# Mutating a minibinder against a Bacillus WYL domain protein

The starting design is an 80-residue minibinder with no settled position on its target: the prediction cannot place it with confidence. The target is a WYL domain-containing protein from the Bacillus cereus group, possibly a single domain of it.

Target sequence: MLTAAIENKNLHFQYESKSGVKTKHVHPIGVYAHDGLWYLPSYDYDRKKVLLYRIDRILSILSTEENEDTFMNLEEWFASSSNVVHSPTQLHVLLTTEGVRQCKSVPYLEEFVIVNEDGTGYINSTIDKGEINFITPLFYRLGKDAKVLEPKELIDGLRIRAKEVLHMYEDEKSC

Starting binder: SRRLLDRILDRMEREERGIVAVLMTEEELEEILREAGRDFRLGEPIEYDGHRFVIPGVYRPADGDPDDPIMVIIIKLRRQ

The two are predicted to dock like this:
């Protein structure tokens, strides 16, 4: 019933969020039930990405309009956008015993860690290049306890962060 | 007790669906990726129990409420 009401339509609606009520402009791409609630995944025209809206938080529908680029389901959405991108790269990191402990405390990294008999360890796994920006601060925090061997993009990111910190402590007033 | 990934893949097979969207928690997604293998990869093909699939993306709640589920997209791939 709701799916039929929003078929081929863009919506403007008032949405209750943590920061208050805001007007949203979206292209709905489905309706899904989960644990007694209904969800509306939608391409958000202002934020330019797909977001998950709770239908019970939609206070009022302000207007609807016909959509010339109708994406009526997820299959059509993904087929049109060519969103399946594989950008594999190798993550190779040598870890001290302290590096092992710290990586194991991070759920994202824990399962990648291989521990040697002497308590040191390593990571040697294929990751997506899109993950590099997410993991760069994790490895920067480890400092000398994690030596990154690959990928080059991660090493470069670590070097940039180190330069930024160094610049914070340069004396601009000594002249 | 069946693993979440097994239930999802069995449902896709029964319903003859090449793509599904599944609402779950972040913890449940981490479990699926762990069950599929040690190499965590969004967008890379995964082989599991005779199934070949990819998880190209995850959609998150618009207002970032940690109590709200995420939506995980699973696409069934043809065998090579």
């Amino acid at each position: 019933m709701l799916t039929a009401a929003i078929e081929n339509k863009n919506l403007h609606f008032q949405y209750e969020s943590k920061s208050g009520v805001k007007t949203k402009h979206v292209h709905p791409i489905g309706v899904y039930a989960h644990d007694g609630l209904w969800y509306l995944p939608s391409y958000d025209y202002d934020r330019k990405k797909v977001l998950l809206y709770r239908i019970d938080r939609i206070l009022s529908i302000l207007s609807t309009e016909e959509n010339e680029d109708t994406f009526m389901n997820l299959e059509e959405w993904f087929a049109s956008s060519s969103n399946v991108v594989h950008s594999p790269t190798q993550l190779h990191v040598l870890l001290t015993t302290e590096g092992v402990r710290q990586c194991k405390s991070v759920p994202y990294l824990e399962e990648f860690v291989i521990v040697n008999e002497d308590g040191t360890g390593y990571i040697n796994s294929t990751i997506d290049k899109g993950e590099i920006n997410f993991i760069t601060p994790l490895f920067y925090r480890l400092g000398k306890d994690a030596k990154v061997l690959e990928p080059k993009e991660l090493i470069d990111g670590l070097r940039i962060r180190a330069k930024e910190v160094l610049h914070m402590y340069e004396d601009e007033k000594s002249c | 007790s069946r693993r979440l990934l097994d239930r999802i893949l069995d449902r896709m097979e029964r319903e003859e669906r090449g793509i599904v969207a599944v609402l779950m928690t972040e913890e449940e997604l981490e479990e699926i990726l762990r069950e599929a293998g040690r190499d965590f990869r969004l967008g890379e093909p995964i082989e599991y129990d005779g199934h070949r699939f990819v998880i190209p993306g995850v959609y998150r709640p618009a207002d970032g409420d940690p109590d709200d589920p995420i939506m995980v997209i699973i696409i069934k791939l043809r065998r090579q």

All structures and binding outcomes here are computational estimates, and none has been measured. Each variant is built on the best design so far, called the baseline, and compared with it. Mutations are always in the binder.

## 1. Y59W

Binder Y59, on strand 4, becomes a larger aromatic. With the baseline unplaced, the tyrosine has no contacts we can trust. The variant is predicted to bind worse. It cannot be placed reliably either, so we learn only that more bulk here does not help.

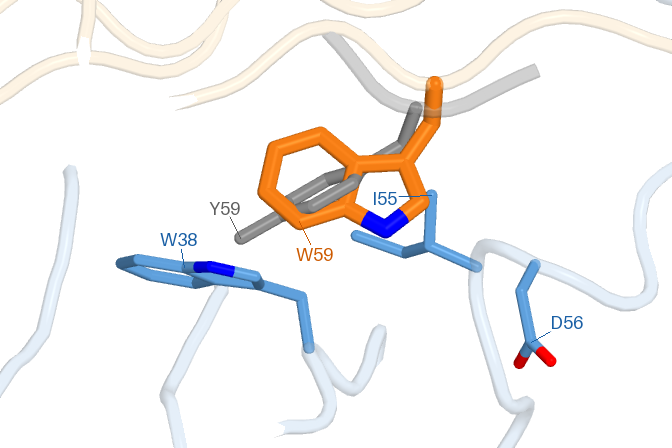
Y59W near target W38, I55 and D56, with the baseline overlaid on the variant's pose; in the close-ups, old side chains are gray, new ones orange and target residues blue. Each close-up shows one of several predicted models, with close polar atoms joined by dashes; a bond that most other predictions lack is treated as absent in the text.

## 2. M71L

On strand 5, binder M71, which has no assignable partners, gives way to a branched hydrophobe of similar size. The ranking is essentially unchanged, and methionine stays. The swap is chemically conservative and leaves the binder's position as uncertain as before.

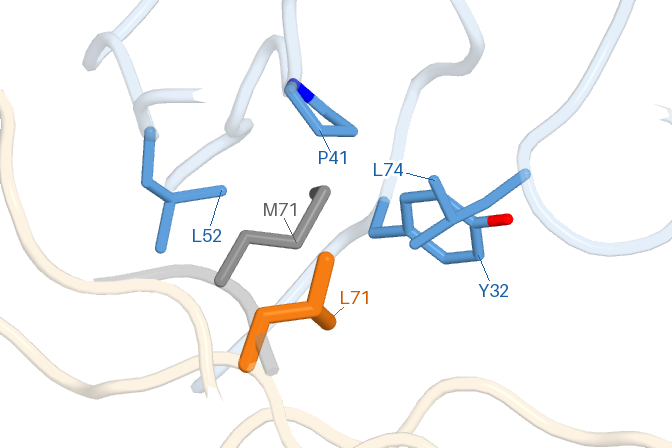
M71L with target Y32, P41, L52 and L74.

## 3. M71A

The same methionine is now cut back to a methyl group. This variant ranks lower than the baseline. Alanine offers much less hydrophobic surface than methionine or leucine, but without a dependable complex the loss cannot be tied to any contact.

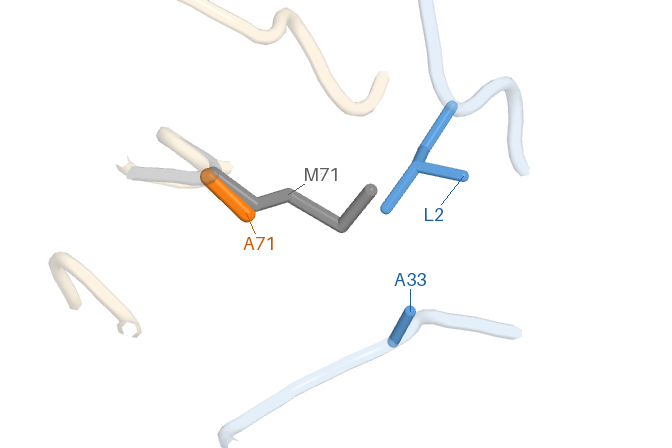
M71A near target L2 and A33, with the baseline superposed on the variant's pose.

## 4. I19V+R41P+D63S

Binder I19 on strand 1 loses a methyl group, and loop residues R41 and D63 lose their charges. None has an established partner in the baseline. Predicted binding is worse. The binder still finds no definite site, and the effects of the three mutations cannot be separated.

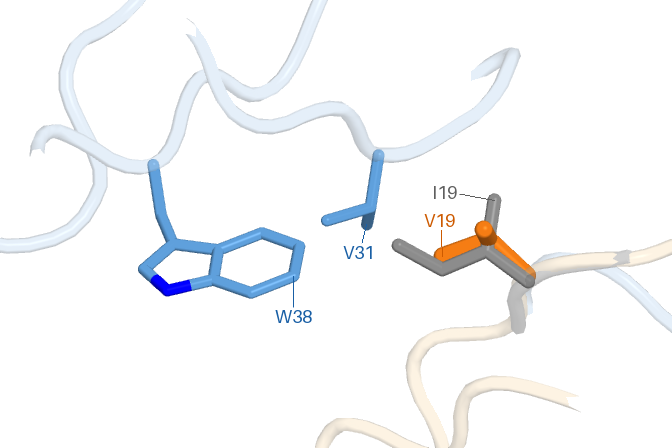
I19V near target V31 and W38, with the baseline overlaid on the variant's pose.

## 5. R60F+A62L+D68E

In the binder loop after strand 4, R60 and A62 become large hydrophobes and D68 lengthens by a methylene. What the original residues touch is unresolved. The combination ranks lower. The added greasy surface does not settle the binder, and there are no reliable contacts to explain the drop.

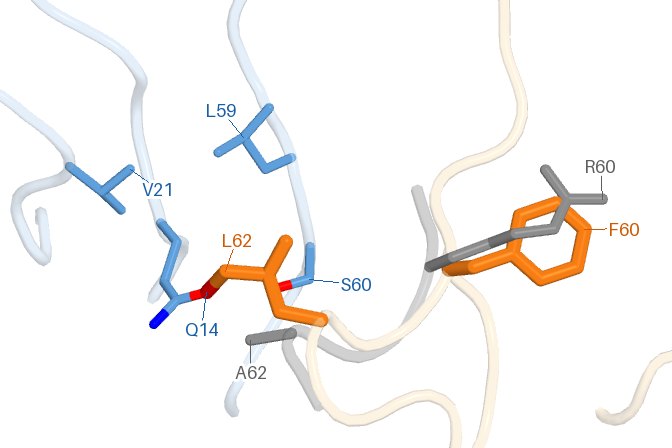
R60F and A62L near target Q14, V21, L59 and S60, with the baseline superposed on the variant's pose.

## 6. Y59V

Binder Y59, still without known partners, is replaced by a small, beta-branched side chain. The variant is predicted to bind far better and becomes the baseline.

The binder now has a defined position, with V59 against V50, L51 and L52 on a target strand. Close by, binder R60 and A62 form main-chain hydrogen bonds with the backbone of target L52. Valine suits a strand, and it is probably compact enough to let the backbones meet where tyrosine or tryptophan would hold them apart. Because this mutation comes alone, the gain belongs to it.

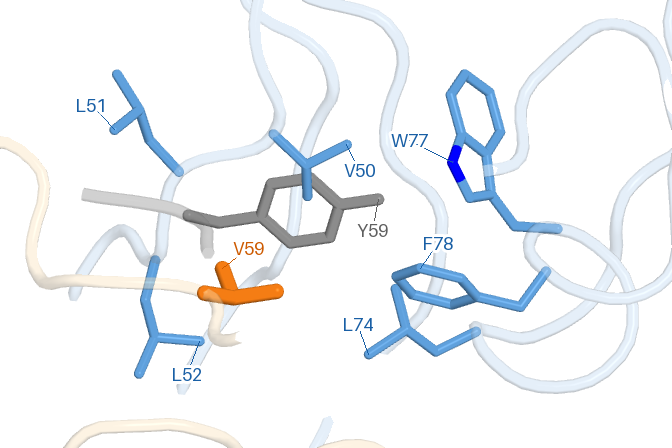
Y59V with target V50, L51, L52, L74, W77 and F78.

## 7. A62M+M71Q

Binder A62 lies against target L51 and Y53, and its backbone hydrogen bonds to target R47 and L52. Binder M71 rests on target Y32, P41 and L74. With the first enlarged and the second made polar, the design ranks far lower.

The binder can no longer be placed with confidence. Methionine may crowd the backbone pairing, and glutamine may be a poor match for a hydrophobic patch. Either or both could be responsible.

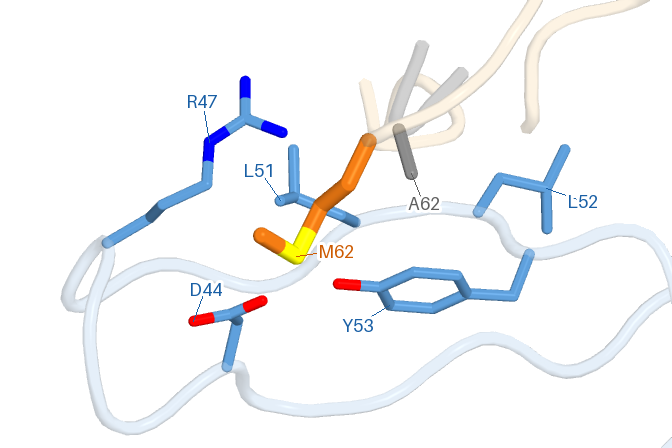
A62M with target D44, R47, L51, L52 and Y53, the variant overlaid on the baseline's pose.

## 8. T25S+G64D+I75R

Binder T25 and G64 sit in loops and I75 on strand 5, and none contacts the target consistently. The variant ranks higher, and all three mutations are carried forward.

S25 and D64 still have no steady partner, and R75 only grazes target F78. The binder does shift, however: its I19 reaches target F78, its A21 backbone hydrogen bonds to target E75, and its M71 leaves target P41. The benefit may come from this seating of strand 1 against the target helix, though no single mutation can be credited.

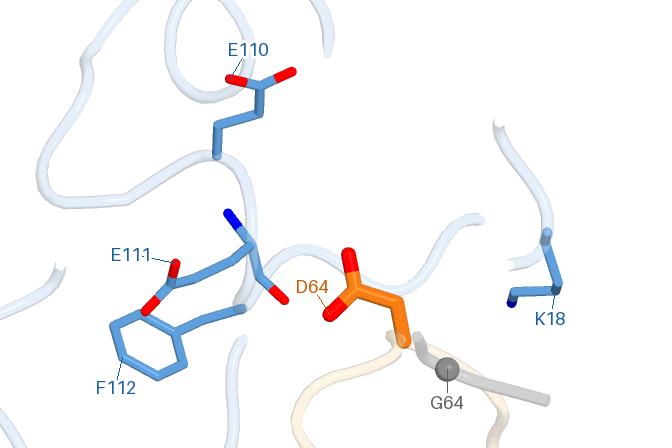
G64D with target K18, E110, E111 and F112.

## 9. R60P+M71A

Binder R60 contributes a main-chain hydrogen bond with target L52, while binder M71 lies on target Y32 and L74. The double mutant is predicted to bind better and takes over as the baseline.

P60 keeps the backbone bond and adds packing against target L51, perhaps also stiffening the loop. A71 only brushes target L52 and L74. As the binder moves, its L23 gains target L52 and its A62 loses target L51. M71A alone ranks lower in the starting design, so either its effect depends on context or the proline outweighs its cost.

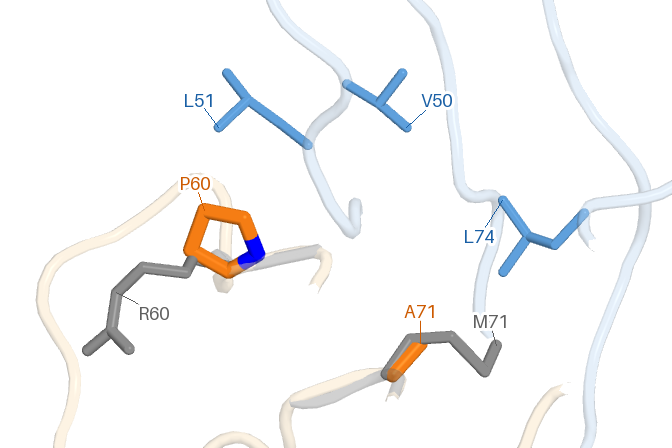
R60P and M71A near target V50, L51 and L74, with the previous baseline superposed on the variant's pose.

## 10. R17L+P69A+R79K

All three positions are in binder loops. R17 forms a salt bridge with target E75, P69 sits against target H34 and Y39, and R79 has no regular partner. Predicted binding is far worse.

The binder shifts, and neither L17 nor K79 holds a contact. A69 stays on target H34 and Y39 and adds a backbone hydrogen bond to the tyrosine. Loss of the salt bridge is the most visible suspect, although removing the proline could also loosen its loop.

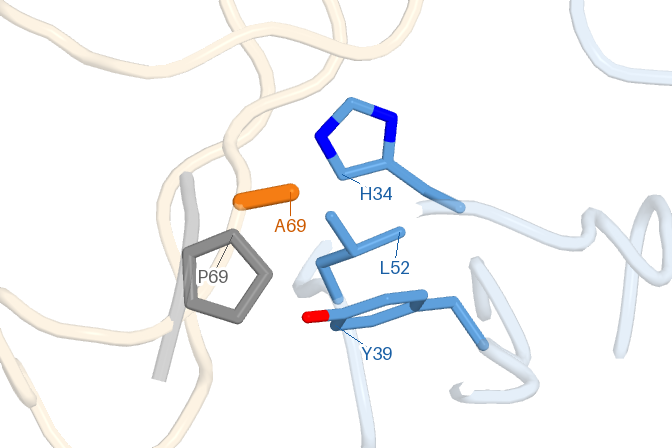
P69A with target H34, Y39 and L52.

## 11. R52Y+I73V+K76L

Binder R52, on strand 3, just reaches target P107. On strand 5, I73 contacts target L74 and F78, while K76 has no steady contact. The variant ranks about level with the baseline and is not kept.

In a shifted pose, Y52 lies against target P107, Y108 and F134, and binder L77 also meets Y108. Meanwhile V73 keeps target F78 but loses L74, and binder A21 loses its packing against target E75. Gains on the aromatic patch seem to be offset by losses along the helix.

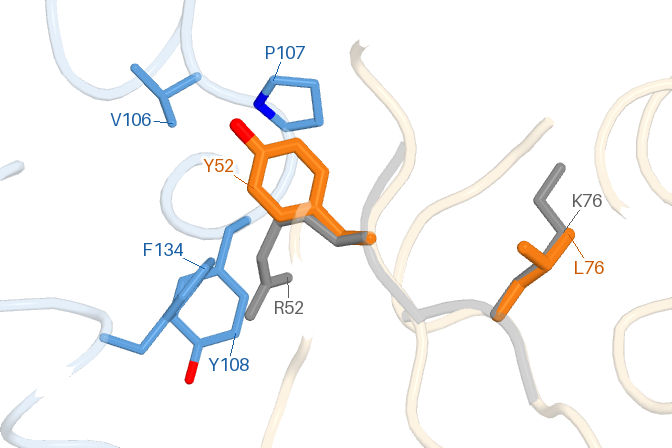
R52Y and K76L near target V106, P107, Y108 and F134, with the baseline overlaid on the variant's pose.

## 12. P45I

Binder P45 is a loop residue resting on target P107. With isoleucine in its place, the design ranks far lower. I45 contacts target Y108 instead, and binder I19 loses target A79. Hydrophobicity alone is apparently not enough here. The proline ring may hold the loop in a shape that also helps seat strand 1.

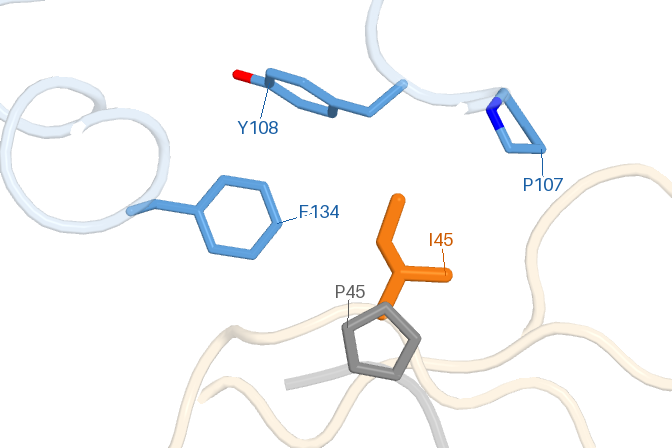
P45I with target P107, Y108 and F134.

## 13. L23Y+D68N+L77F

Binder L23, on strand 1, nestles among target Y32, H34, Y39 and L52. In the binder's loops, D68 forms salt bridges with target R54 and R57, and L77 has no consistent partner. This variant is predicted to bind worse.

Y23 loses target Y39, the neutral N68 retains only a hydrogen bond to target R54, and F77 finds no steady contact. The binder shifts, with its A62 regaining target L51 and its A21 leaving target Y32. Lost charge pairing and a poorer fit for the larger ring at 23 are both plausible causes.

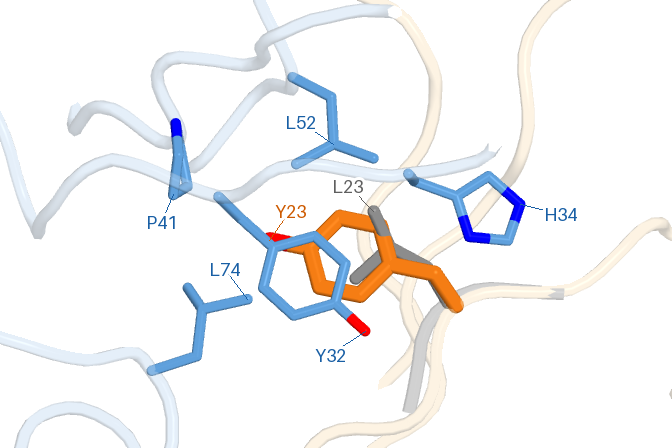
L23Y near target Y32, H34, P41, L52 and L74, with the baseline superposed on the variant's pose.

## 14. I19V

Binder I19 lies against E75 and A79 on the target helix. Valine removes a single methyl group, and the variant ranks far lower. The binder adopts a different pose, in which V19 merely skims target E131. Isoleucine's extra reach may be what keeps strand 1 on the helix, although local contacts hardly explain so large a rearrangement.

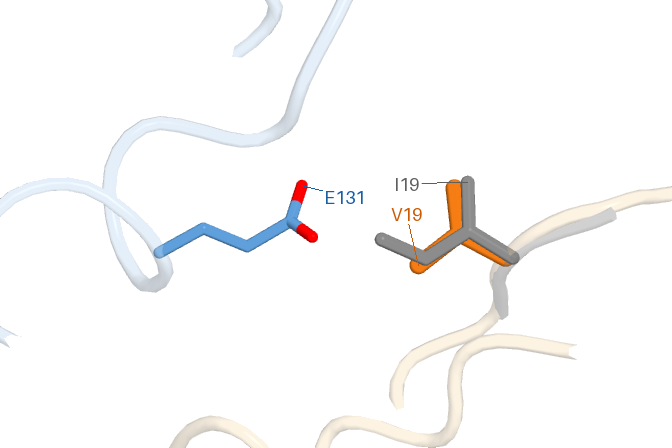
I19V near target E131, with the baseline overlaid on the variant's pose.

## 15. V20L

Binder V20, next along strand 1, makes only glancing contact with target E75. Leucine here is predicted to bind worse. It touches E75 just as lightly, and the binder shifts. The contacts do not account for the result; valine's stronger preference for strands is one possibility.

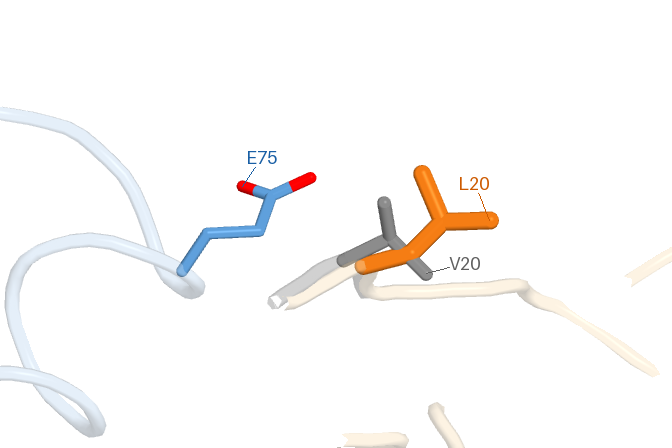
V20L near target E75, with the baseline superposed on the variant's pose.

## 16. V20P+P45L+P60H

Binder V20 grazes target E75, P45 rests on target P107, and P60 contacts target L51 while pairing with the L52 backbone. Changing all three puts the variant far below the baseline.

P20 has no steady contact, L45 touches target P107 and Y108, and H60 keeps the backbone bond but loses target L51. In the shifted pose, binder R52 gains a salt bridge to target E111, but binder R17, I19 and A21 lose target E75, A79 and L74, respectively. Proline may distort strand 1, and removing the loop prolines may add to the damage, but their shares are unknown.

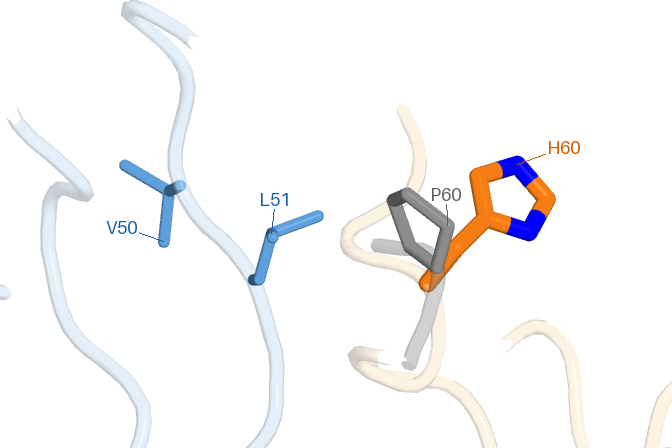
P60H with target V50 and L51.

## The best design and what the target wants

The best design is variant 9, which carries T25S+Y59V+R60P+G64D+M71A+I75R. It is predicted to bind far better than the start, and its interface is modelled with confidence.

Final binder: SRRLLDRILDRMEREERGIVAVLMSEEELEEILREAGRDFRLGEPIEYDGHRFVIPGVVPPADDDPDDPIAVIIRKLRRQ

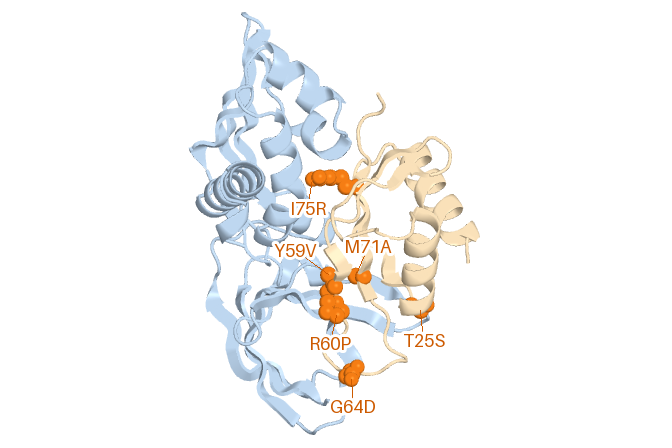
The whole final complex, with the target pale blue, the binder pale orange and the side chains that differ from the start as orange spheres.

The predictions favor a binder that comes close to the target strand at V50 to Y53. The clearest preference is for a compact hydrophobe at binder position 59, where valine spans target V50, L51, L52, L74 and F78. Binder P60 and A62 continue along that strand, pairing with the backbone of target L52.

Hydrophobic packing surrounds this anchor. Binder I19, A21 and I73 cover the target helix from L74 to A79, with isoleucine strongly preferred to valine at 19. Binder L23 and P69 meet the rings of target H34 and Y39, and binder P45 sits on target P107.

Complementary charges complete the modelled interface: binder R17 with target E75, binder D63 with target R57, binder D65 with target K18, and binder D68 with target R54 and R57. None of these was mutated alone, so their individual value is inferred.

The predictions argue against aromatics at binder position 59, a shorter side chain at 19, leucine at 20 and replacement of the proline at 45. Less directly, they discourage bulk at 23 or 62 and removal of the paired charges. They favor keeping the fit to the target's strand and helix, since extra packing around target Y108 brings no predicted gain when helix contacts are lost along the way.